Student: What kind of surface does this minibinder cover on its target, a germin-like protein from rosids?

The target sequence: MVTPANVAQIPGLNTLGISLARVDYAPYGLNPPHTHPRATEILTVLEGTLYVGFVTSNPDNRLICKVLYKGDVFVFPEGLIHFQLNVGKTKAVAIAALSSQNPGVITIANAVFGSKPAISADVLTKAFQVDKNVVDYLQSQF

The starting binder: GKKEKKELAQKLADILIFLKLAKKDEKIFMEEDGSDEDKKLVKKGAKKMDKEAKELIKELKNQ

Computed backbone of the complex, before any changes:
């Protein structure tokens, strides 16, 4: 669960170029692949153990990843797709600072499977090499 | 109901995208500075995500 503290919650942040979020992860909980189109994020672990990473742009598309323990810090560069997975048996908690009062969020699954109007299932099947029946199901439920 | 199906679909979609980014070979998960303990944690987490995705796909086939 992501609990933001950006300009929507704190109007006085307008034009100040910072915000915070608290993230709470259930055991083996996933903060799914997403991007912040207008901010770089720095995250620190307050409790538990997180596997985190981001993917660099074309042409290399490198996964840069790490296991973070309490007090460890990791940076997610602006615009890059990133994620966090709680790899522990107990809950995890992180605080993230972002370099915008209005960072934005694009959750990749929502964009891909939940767009309106829908992206053609044939396109998605080819792009992700996932069974067409899975694509059809996902789009029908979003 | 419809909310439950949407929540399952969301979870499945999130996991599938994650696995596409993080699963190519085990080496890709932890190329940098990974201890043996870190690698074991990541492998277990990845296996749990893979198992959950398979279970969710099985549930949709029973609908």
């Amino acid at each position: 669960m992501v609990t933001p503290a950006n300009v929507a919650q704190i109007p006085g942040l307008n034009t100040l170029g910072i915000s915070l979020a608290r993230v709470d992860y259930a055991p083996y909980g996933l903060n799914p692949p997403h991007t912040h189109p207008r901010a770089t994020e720095i995250l620190t672990v307050l409790e538990g153990t997180l596997y985190v990473g981001f993917v660099t742009s074309n042409p290399d598309n490198r996964l840069i990843c790490k296991v973070l323990y309490k007090g460890d810090v990791f940076v997610f560069p602006e615009g890059l797709i990133h994620f966090q997975l709680n790899v522990g048996k107990t809950k995890a908690v992180a605080i993230a600072a972002l370099s915008s009062q209005n960072p934005g969020v694009i959750t990749i699954a929502n964009a891909v499977f939940g767009s309106k109007p829908a992206i053609s299932a044939d396109v998605l099947t080819k792009a992700f090499q996932v069974d067409k029946n899975v694509v059809d199901y996902l789009q029908s439920q979003f | 109901g419809k909310k439950e199906k949407k929540e399952l679909a969301q979870k499945l979609a999130d996991i599938l995208i994650f696995l596409k980014l993080a699963k190519k070979d085990e080496k890709i998960f932890m190329e940098e500075d990974g201890s043996d303990e870190d690698k074991k944690l990541v492998k277990k987490g990845a296996k749990k995500m893979d198992k959950e995705a398979k279970e969710l796909i099985k549930e949709l086939k029973n609908q």

Tutor: A largely hydrophobic one. The binder's first helix runs from a helical patch around target Phe113 and Leu138, past Pro33, to strands bearing Tyr51, Phe83 and Leu85. Its second helix reaches target Tyr28, Val67 and Tyr69. All structures here, and all judgments of whether a change helps binding, are computed rather than measured. Each step changes the parent, the best binder so far.

Student: Would Phe18His + Val42Ile + Lys44Leu hurt the binder's grip?

Tutor: Yes, predicted binding weakens greatly. Binder Phe18 nestles among target Leu30, Pro33, Tyr51, Phe83 and Leu85, while the smaller, more polar histidine keeps only Pro33 and Phe83. Ile42 adds target Val67, and Leu44 grazes Tyr28. Losing the phenyl ring is the likeliest cause, though it is not isolated.

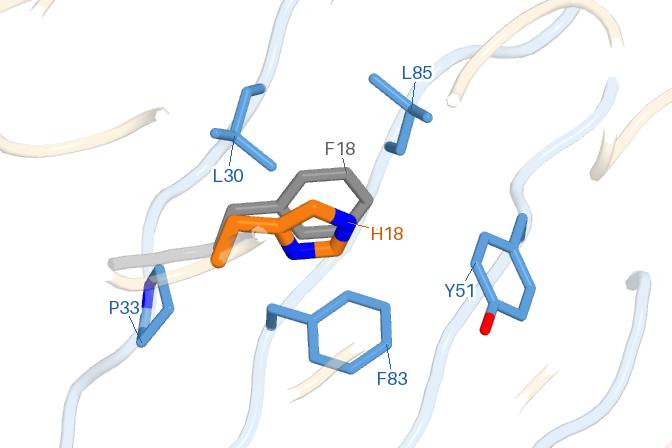
Phe18His, with the old side chain gray, the new one orange, and target Leu30, Pro33, Tyr51, Phe83 and Leu85 blue. The close-ups each come from a single predicted structure, whose polar contacts are dashed; the description keeps to bonds found in a majority of the models.

Student: Would Ile17Leu + Met30Leu + Leu60Tyr strengthen the grip?

Tutor: No, it is expected to weaken it. Leu17, branched differently from isoleucine, loses target Pro33 and Phe113, and Leu30 lets go of target Val67. Tyr60 still meets target Tyr137. Either loss of hydrophobic contact could matter.

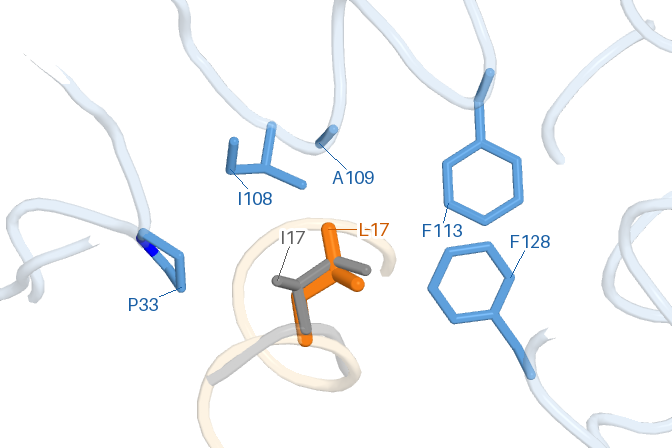
Ile17Leu beside target Pro33, Ile108, Ala109, Phe113 and Phe128.

Student: What's the binding verdict on Leu8Ile + Ala22Phe?

Tutor: Indifferent: no real change is predicted. Ala22 only brushes target Tyr51 and Leu63, whereas Phe22 rests against both and Phe83. However, binder Phe18 loses Tyr51, perhaps offsetting that gain. Ile8 hardly reaches target Tyr137.

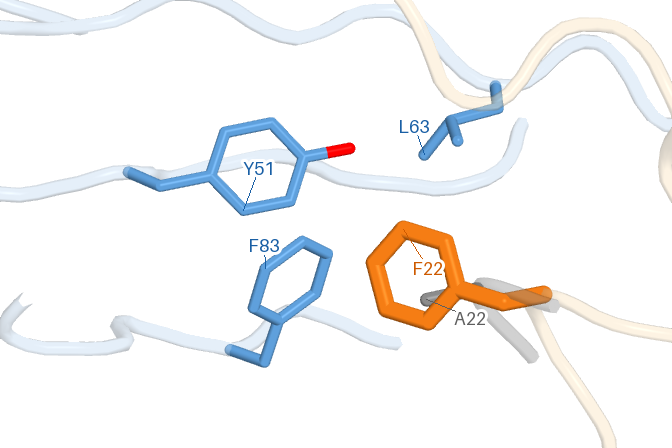
Ala22Phe beside target Tyr51, Leu63 and Phe83.

Student: Is binding lower or higher after Leu16Phe + Met30Lys + Met49Pro?

Tutor: Much lower in the prediction, with no reliable placement of the binder. Met49 lies against target Leu85, and proline there may break the second helix. Lys30 also puts a charge where methionine meets target Val67, and Phe16 adds bulk near target Val134 and Leu138.

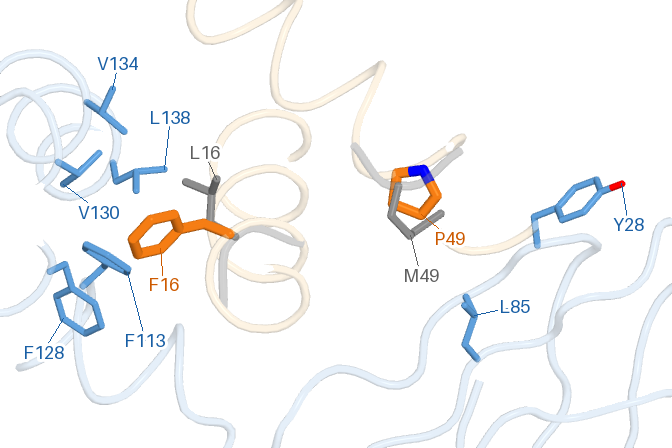
Leu16Phe and Met49Pro, with target residues including Leu85, Val134 and Leu138.

Student: Up, down, or flat: binding after Ala9His + Leu60Tyr?

Tutor: Sharply down, as modelled, and no trustworthy complex emerges. Ala9 sits against target Gln141, where histidine may not fit. Tyr60 has now appeared in two losing variants, so it may share the blame.

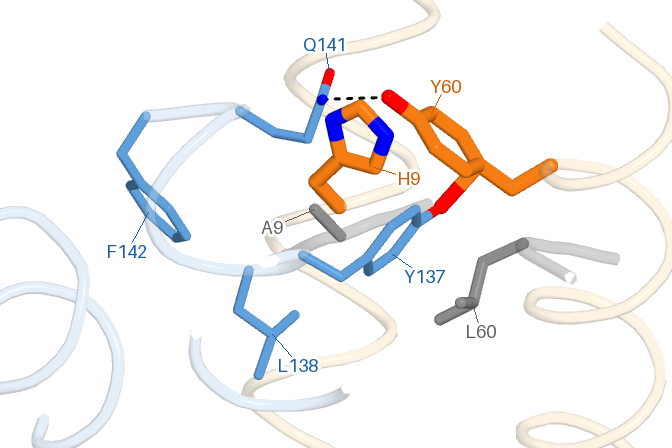
Ala9His and Leu60Tyr near target Tyr137, Leu138, Gln141 and Phe142.

Student: Would Ile17Val + Asp25Pro + Lys44Arg hurt the grip?

Tutor: No, predicted binding holds steady. Val17 loses target Phe113 but, unlike leucine, keeps Pro33, suggesting that this pocket suits branching close to the backbone. Arg44 gains a hydrogen bond to target Tyr28 while staying near the like charge of Lys89. Pro25 makes no lasting contact.

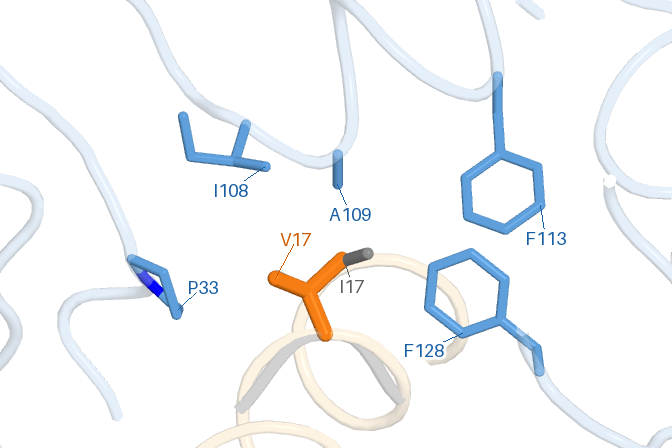
Ile17Val beside target Pro33, Ile108, Ala109, Phe113 and Phe128.

Student: Would Lys6Arg + Phe18Glu + Met30Ser tighten the binder's hold?

Tutor: No, the computed hold is far weaker, and the binder's position becomes uncertain. Glutamate would bury a charge in the hydrophobic patch that Phe18 covers, which is probably costly. Ser30 also gives up the side chain that reaches target Val67.

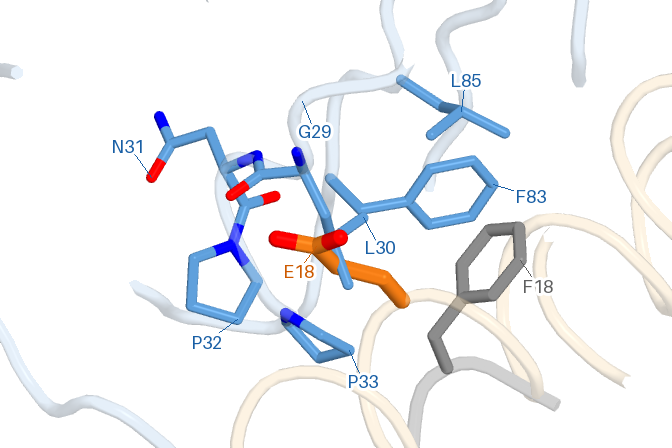
Phe18Glu laid onto the parent's pose, near target Leu30, Pro33, Phe83 and Leu85.

Student: What's the verdict on Gln10Val + Asp38Trp + Val42Met?

Tutor: Strongly unfavorable: much weaker predicted binding, without a dependable pose. In the parent, Gln10 hydrogen-bonds to target Asn110 and Asp38 to target Tyr69. Valine's side chain cannot make such a bond, and Trp38 and Met42 may crowd target Val67 and Tyr51.

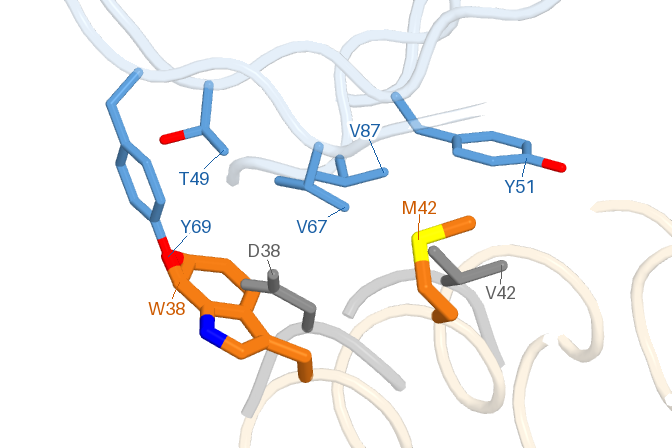
Asp38Trp and Val42Met near target Tyr51, Val67 and Tyr69.

Student: Is binding lower or higher after Lys6Met + Ile57Val?

Tutor: Lower, by prediction. Position 6 stays marginal, and the shorter Val57 loses a light touch on target Val134. Elsewhere, binder Ile17 loses target Phe128, and binder Glu32 its salt bridge to Arg62, so the cost may be indirect.

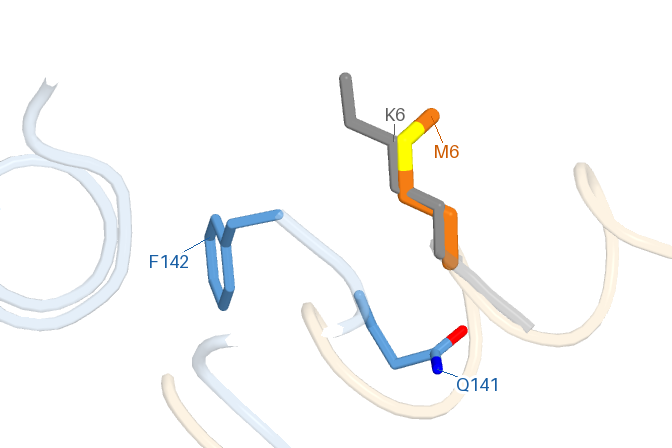
Lys6Met beside target Gln141 and Phe142.

Student: Up, down, or flat after Leu12Tyr + Ile15Leu + Leu41Phe?

Tutor: Far down in the model, which cannot place the binder with confidence. Leu12 fits against target Leu138 and Leu41 against target Val87. Aromatic rings may be too large for those spots, but no new contacts are available to confirm it.

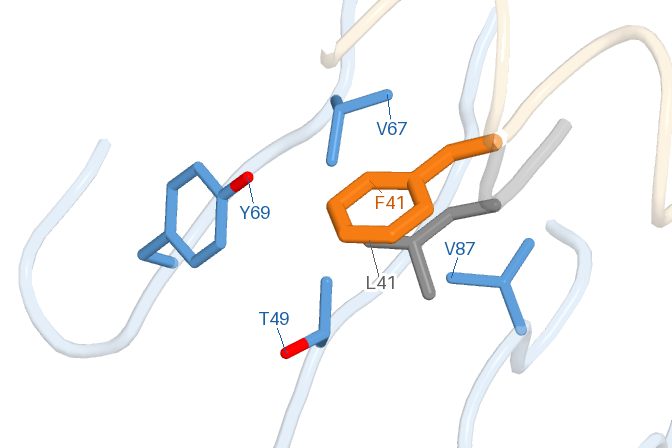
Leu41Phe near target Thr49, Val67, Tyr69 and Val87.

Student: Would Ile17Val + Ala22Phe + Leu60Met hurt the grip?

Tutor: No, it is predicted to improve it, and all three changes enter the new parent. Phe22 fills space that alanine leaves open, meeting target Pro33, Val55, Leu63, Ile81 and Phe83. Flexible Met60 keeps target Tyr137 and adds Val134, while Val17 retains most of its pocket. Val17 and Phe22 each appeared in a neutral step, so the gain may come from Met60 or from the combination.

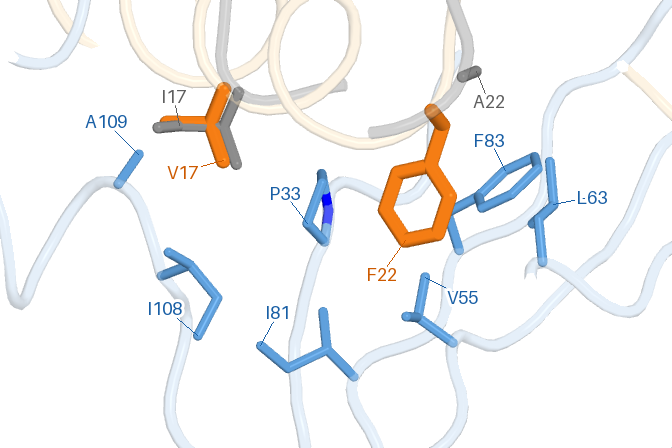
Ile17Val and Ala22Phe among target Pro33, Val55, Leu63, Ile81, Phe83, Ile108 and Ala109.

Student: Would Leu8Phe + Ala9Leu strengthen binding?

Tutor: No, modelled binding is much weaker. Both positions keep their partners, target Tyr137 and, for position 9, Gln141. Yet binder Lys5 and Lys20 lose hydrogen bonds to target Tyr137 and Ala127, respectively. The extra bulk may wedge the helix away, consistent with the Ala9His step.

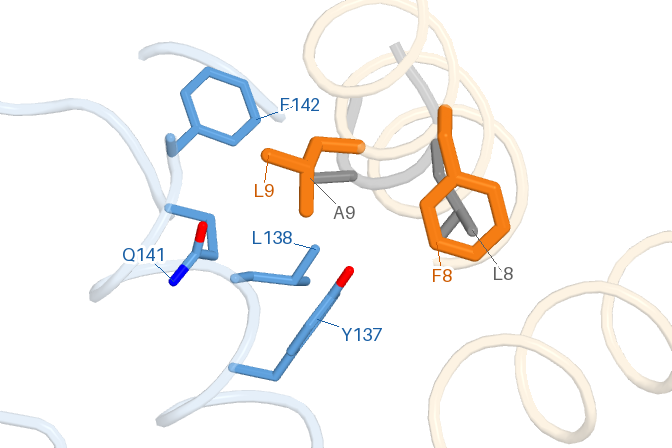
Leu8Phe and Ala9Leu near target Tyr137 and Gln141.

Student: What's the verdict on Ile15Met + Leu16Ala + Glu31Arg?

Tutor: Very unfavorable in the prediction, with no settled binding mode. The parent's contacts explain little: Ile15 and Leu16 only skim the target, and Glu31 has no steady partner there. Leu16 might help seal the hydrophobic patch around target Val134 and Leu138.

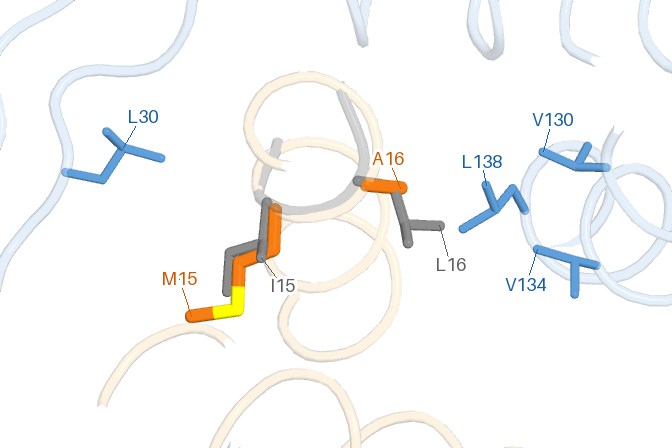
Ile15Met and Leu16Ala near target Leu30, Val130, Val134 and Leu138.

Student: Is binding lower or higher after Lys6Ser + Leu12Arg?

Tutor: Far lower, as computed, and the pose is unreliable. Lys6 scarcely touches the target, so suspicion falls on Arg12, which brings a long, charged side chain to target Leu138.

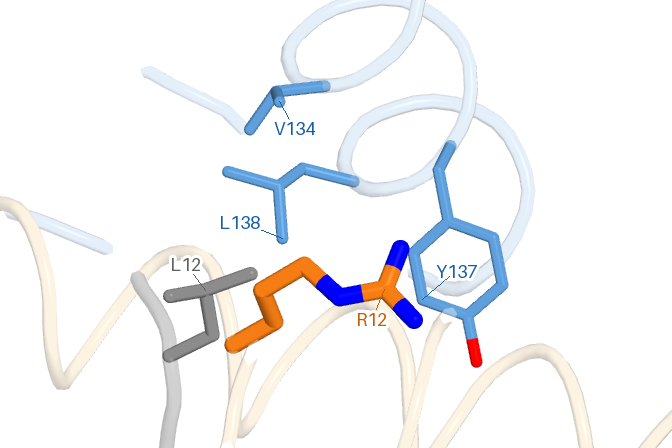
Leu12Arg laid onto the parent's pose, beside target Val134, Tyr137 and Leu138.

Student: Up, down, or flat after Ala46Phe + Lys48Glu?

Tutor: Up, according to the prediction, so both join the parent. Ala46 has no steady target contact, but Phe46 reaches the aromatic ring of target Tyr51, as binder Phe29 leaves it. Glu48 keeps target Tyr28. Binder Lys44 now leans on Tyr28 too, and no longer sits close to target Lys89. Better packing and less repulsion may both contribute.

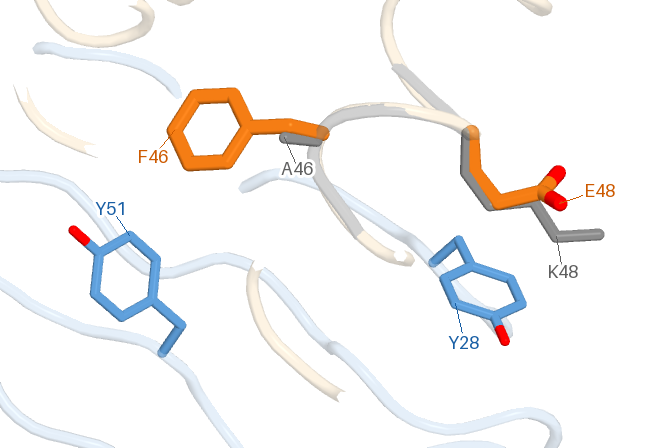
Ala46Phe and Lys48Glu beside target Tyr28 and Tyr51.

Student: Would Lys5Arg + Glu37Arg hurt the grip?

Tutor: No, binding is expected to hold steady. Arg5 keeps the backbone hydrogen bond with target Tyr137 but loses Gln141, while Arg37 makes fuller contact with target Tyr69. These small shifts may cancel.

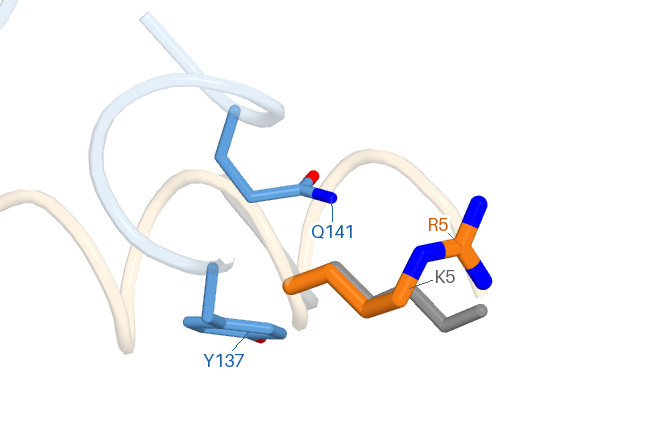
Lys5Arg beside target Tyr137 and Gln141.

Student: Would Lys5Arg + Lys11Glu + Met49Leu strengthen it?

Tutor: No, predicted binding stays roughly where it is. Arg5 behaves as before, and position 11 stays off the target. Leu49 keeps target Leu85 but loses Tyr28 and Leu30, so a hydrophobic contact with Leu85 may be enough.

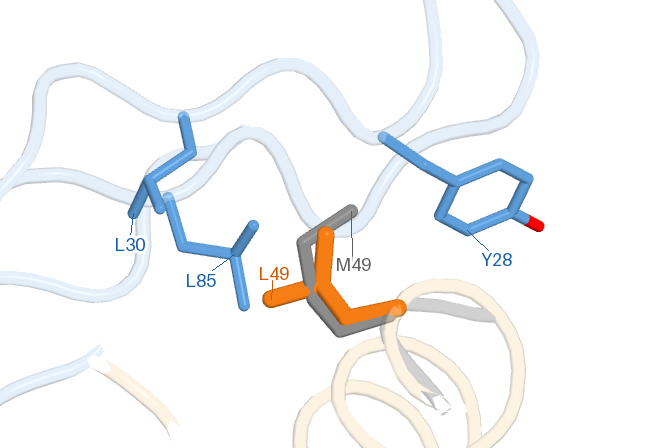
Met49Leu beside target Tyr28, Leu30 and Leu85.

Student: What's the verdict on Ala13Ile + Phe18Asn + Met49Ile?

Tutor: Unfavorable: far weaker computed binding, with no convincing complex. Ala13 tucks against target Phe113, Leu138 and Phe142, probably leaving little room for isoleucine. Asn18 again replaces the phenyl ring with something polar. Their effects cannot be separated from each other or from that of Ile49.

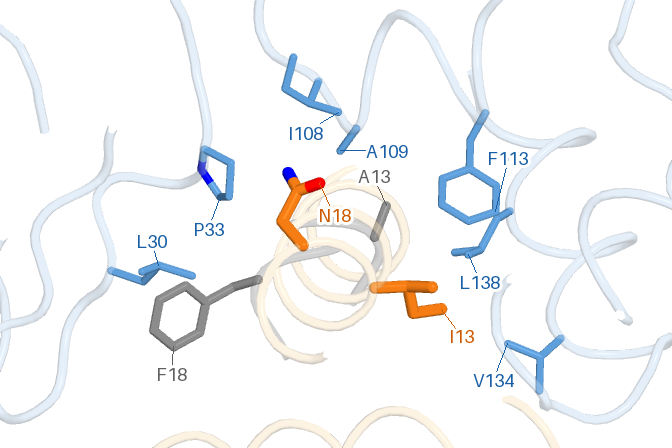
Ala13Ile and Phe18Asn laid onto the parent's pose, near target Leu30, Pro33, Phe113 and Leu138.

Student: Is binding lower or higher after Ala13Thr + Leu21Met + Ile57Val?

Tutor: Much lower, as predicted. Thr13 keeps target Phe142 but loses Phe113 and Leu138, and binder Lys5, Leu8 and Ala9 all lose target Tyr137, as though the larger residue lifts the helix. Met21 retains target Pro33, while Val57 again loses target Val134 and may add to the damage.

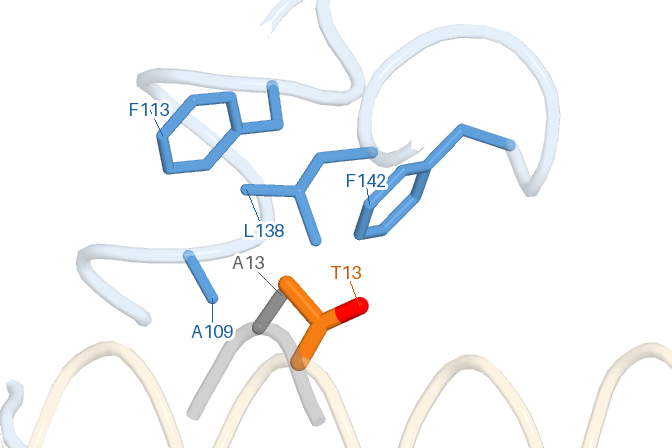
Ala13Thr beside target Ala109, Phe113, Leu138 and Phe142.

Student: Which design comes out best overall?

Tutor: The one carrying Ile17Val + Ala22Phe + Ala46Phe + Lys48Glu + Leu60Met. It is predicted to bind better than the start, with a confidently modelled interface.

Its sequence: GKKEKKELAQKLADILVFLKLFKKDEKIFMEEDGSDEDKKLVKKGFKEMDKEAKELIKEMKNQ

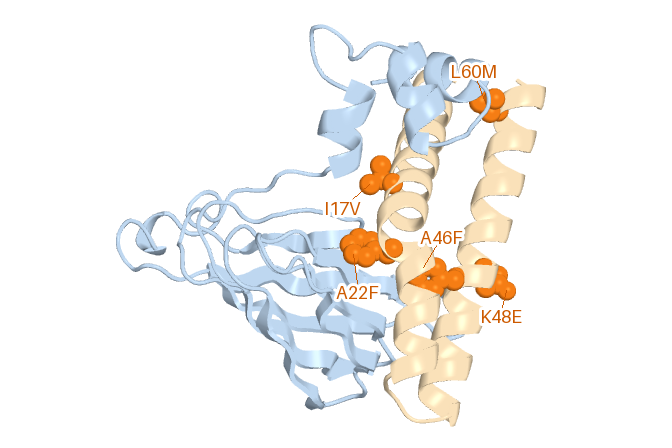
The final complex, with the target pale blue, the binder pale orange, and side chains that differ from the start as orange spheres.

Student: So what does this target want from a binder?

Tutor: The predictions favor hydrophobic side chains sized to the space available. Over the target's strands, that means aromatic rings: binder Phe18 on target Leu30, Pro33, Phe83 and Leu85, binder Phe22 by target Val55 and Leu63, and binder Phe46 on target Tyr51.

Against the target's helices, they favor small residues at binder positions 9 and 13, leucine at 12, and valine or isoleucine at 17. Binder Ile57 and Met60 are long enough to reach target Val134. Binder Gln10 and Asp38 supply hydrogen bonds that seem worth keeping, while positions 5, 11 and 37 tolerate other charged residues.

Because the changes come in groups, these individual preferences are inferences. Still, the predictions argue against polar or charged replacements for binder Phe18 and Leu12, added bulk at Ala9 or Ala13, shortening Ile57, and proline within the second helix.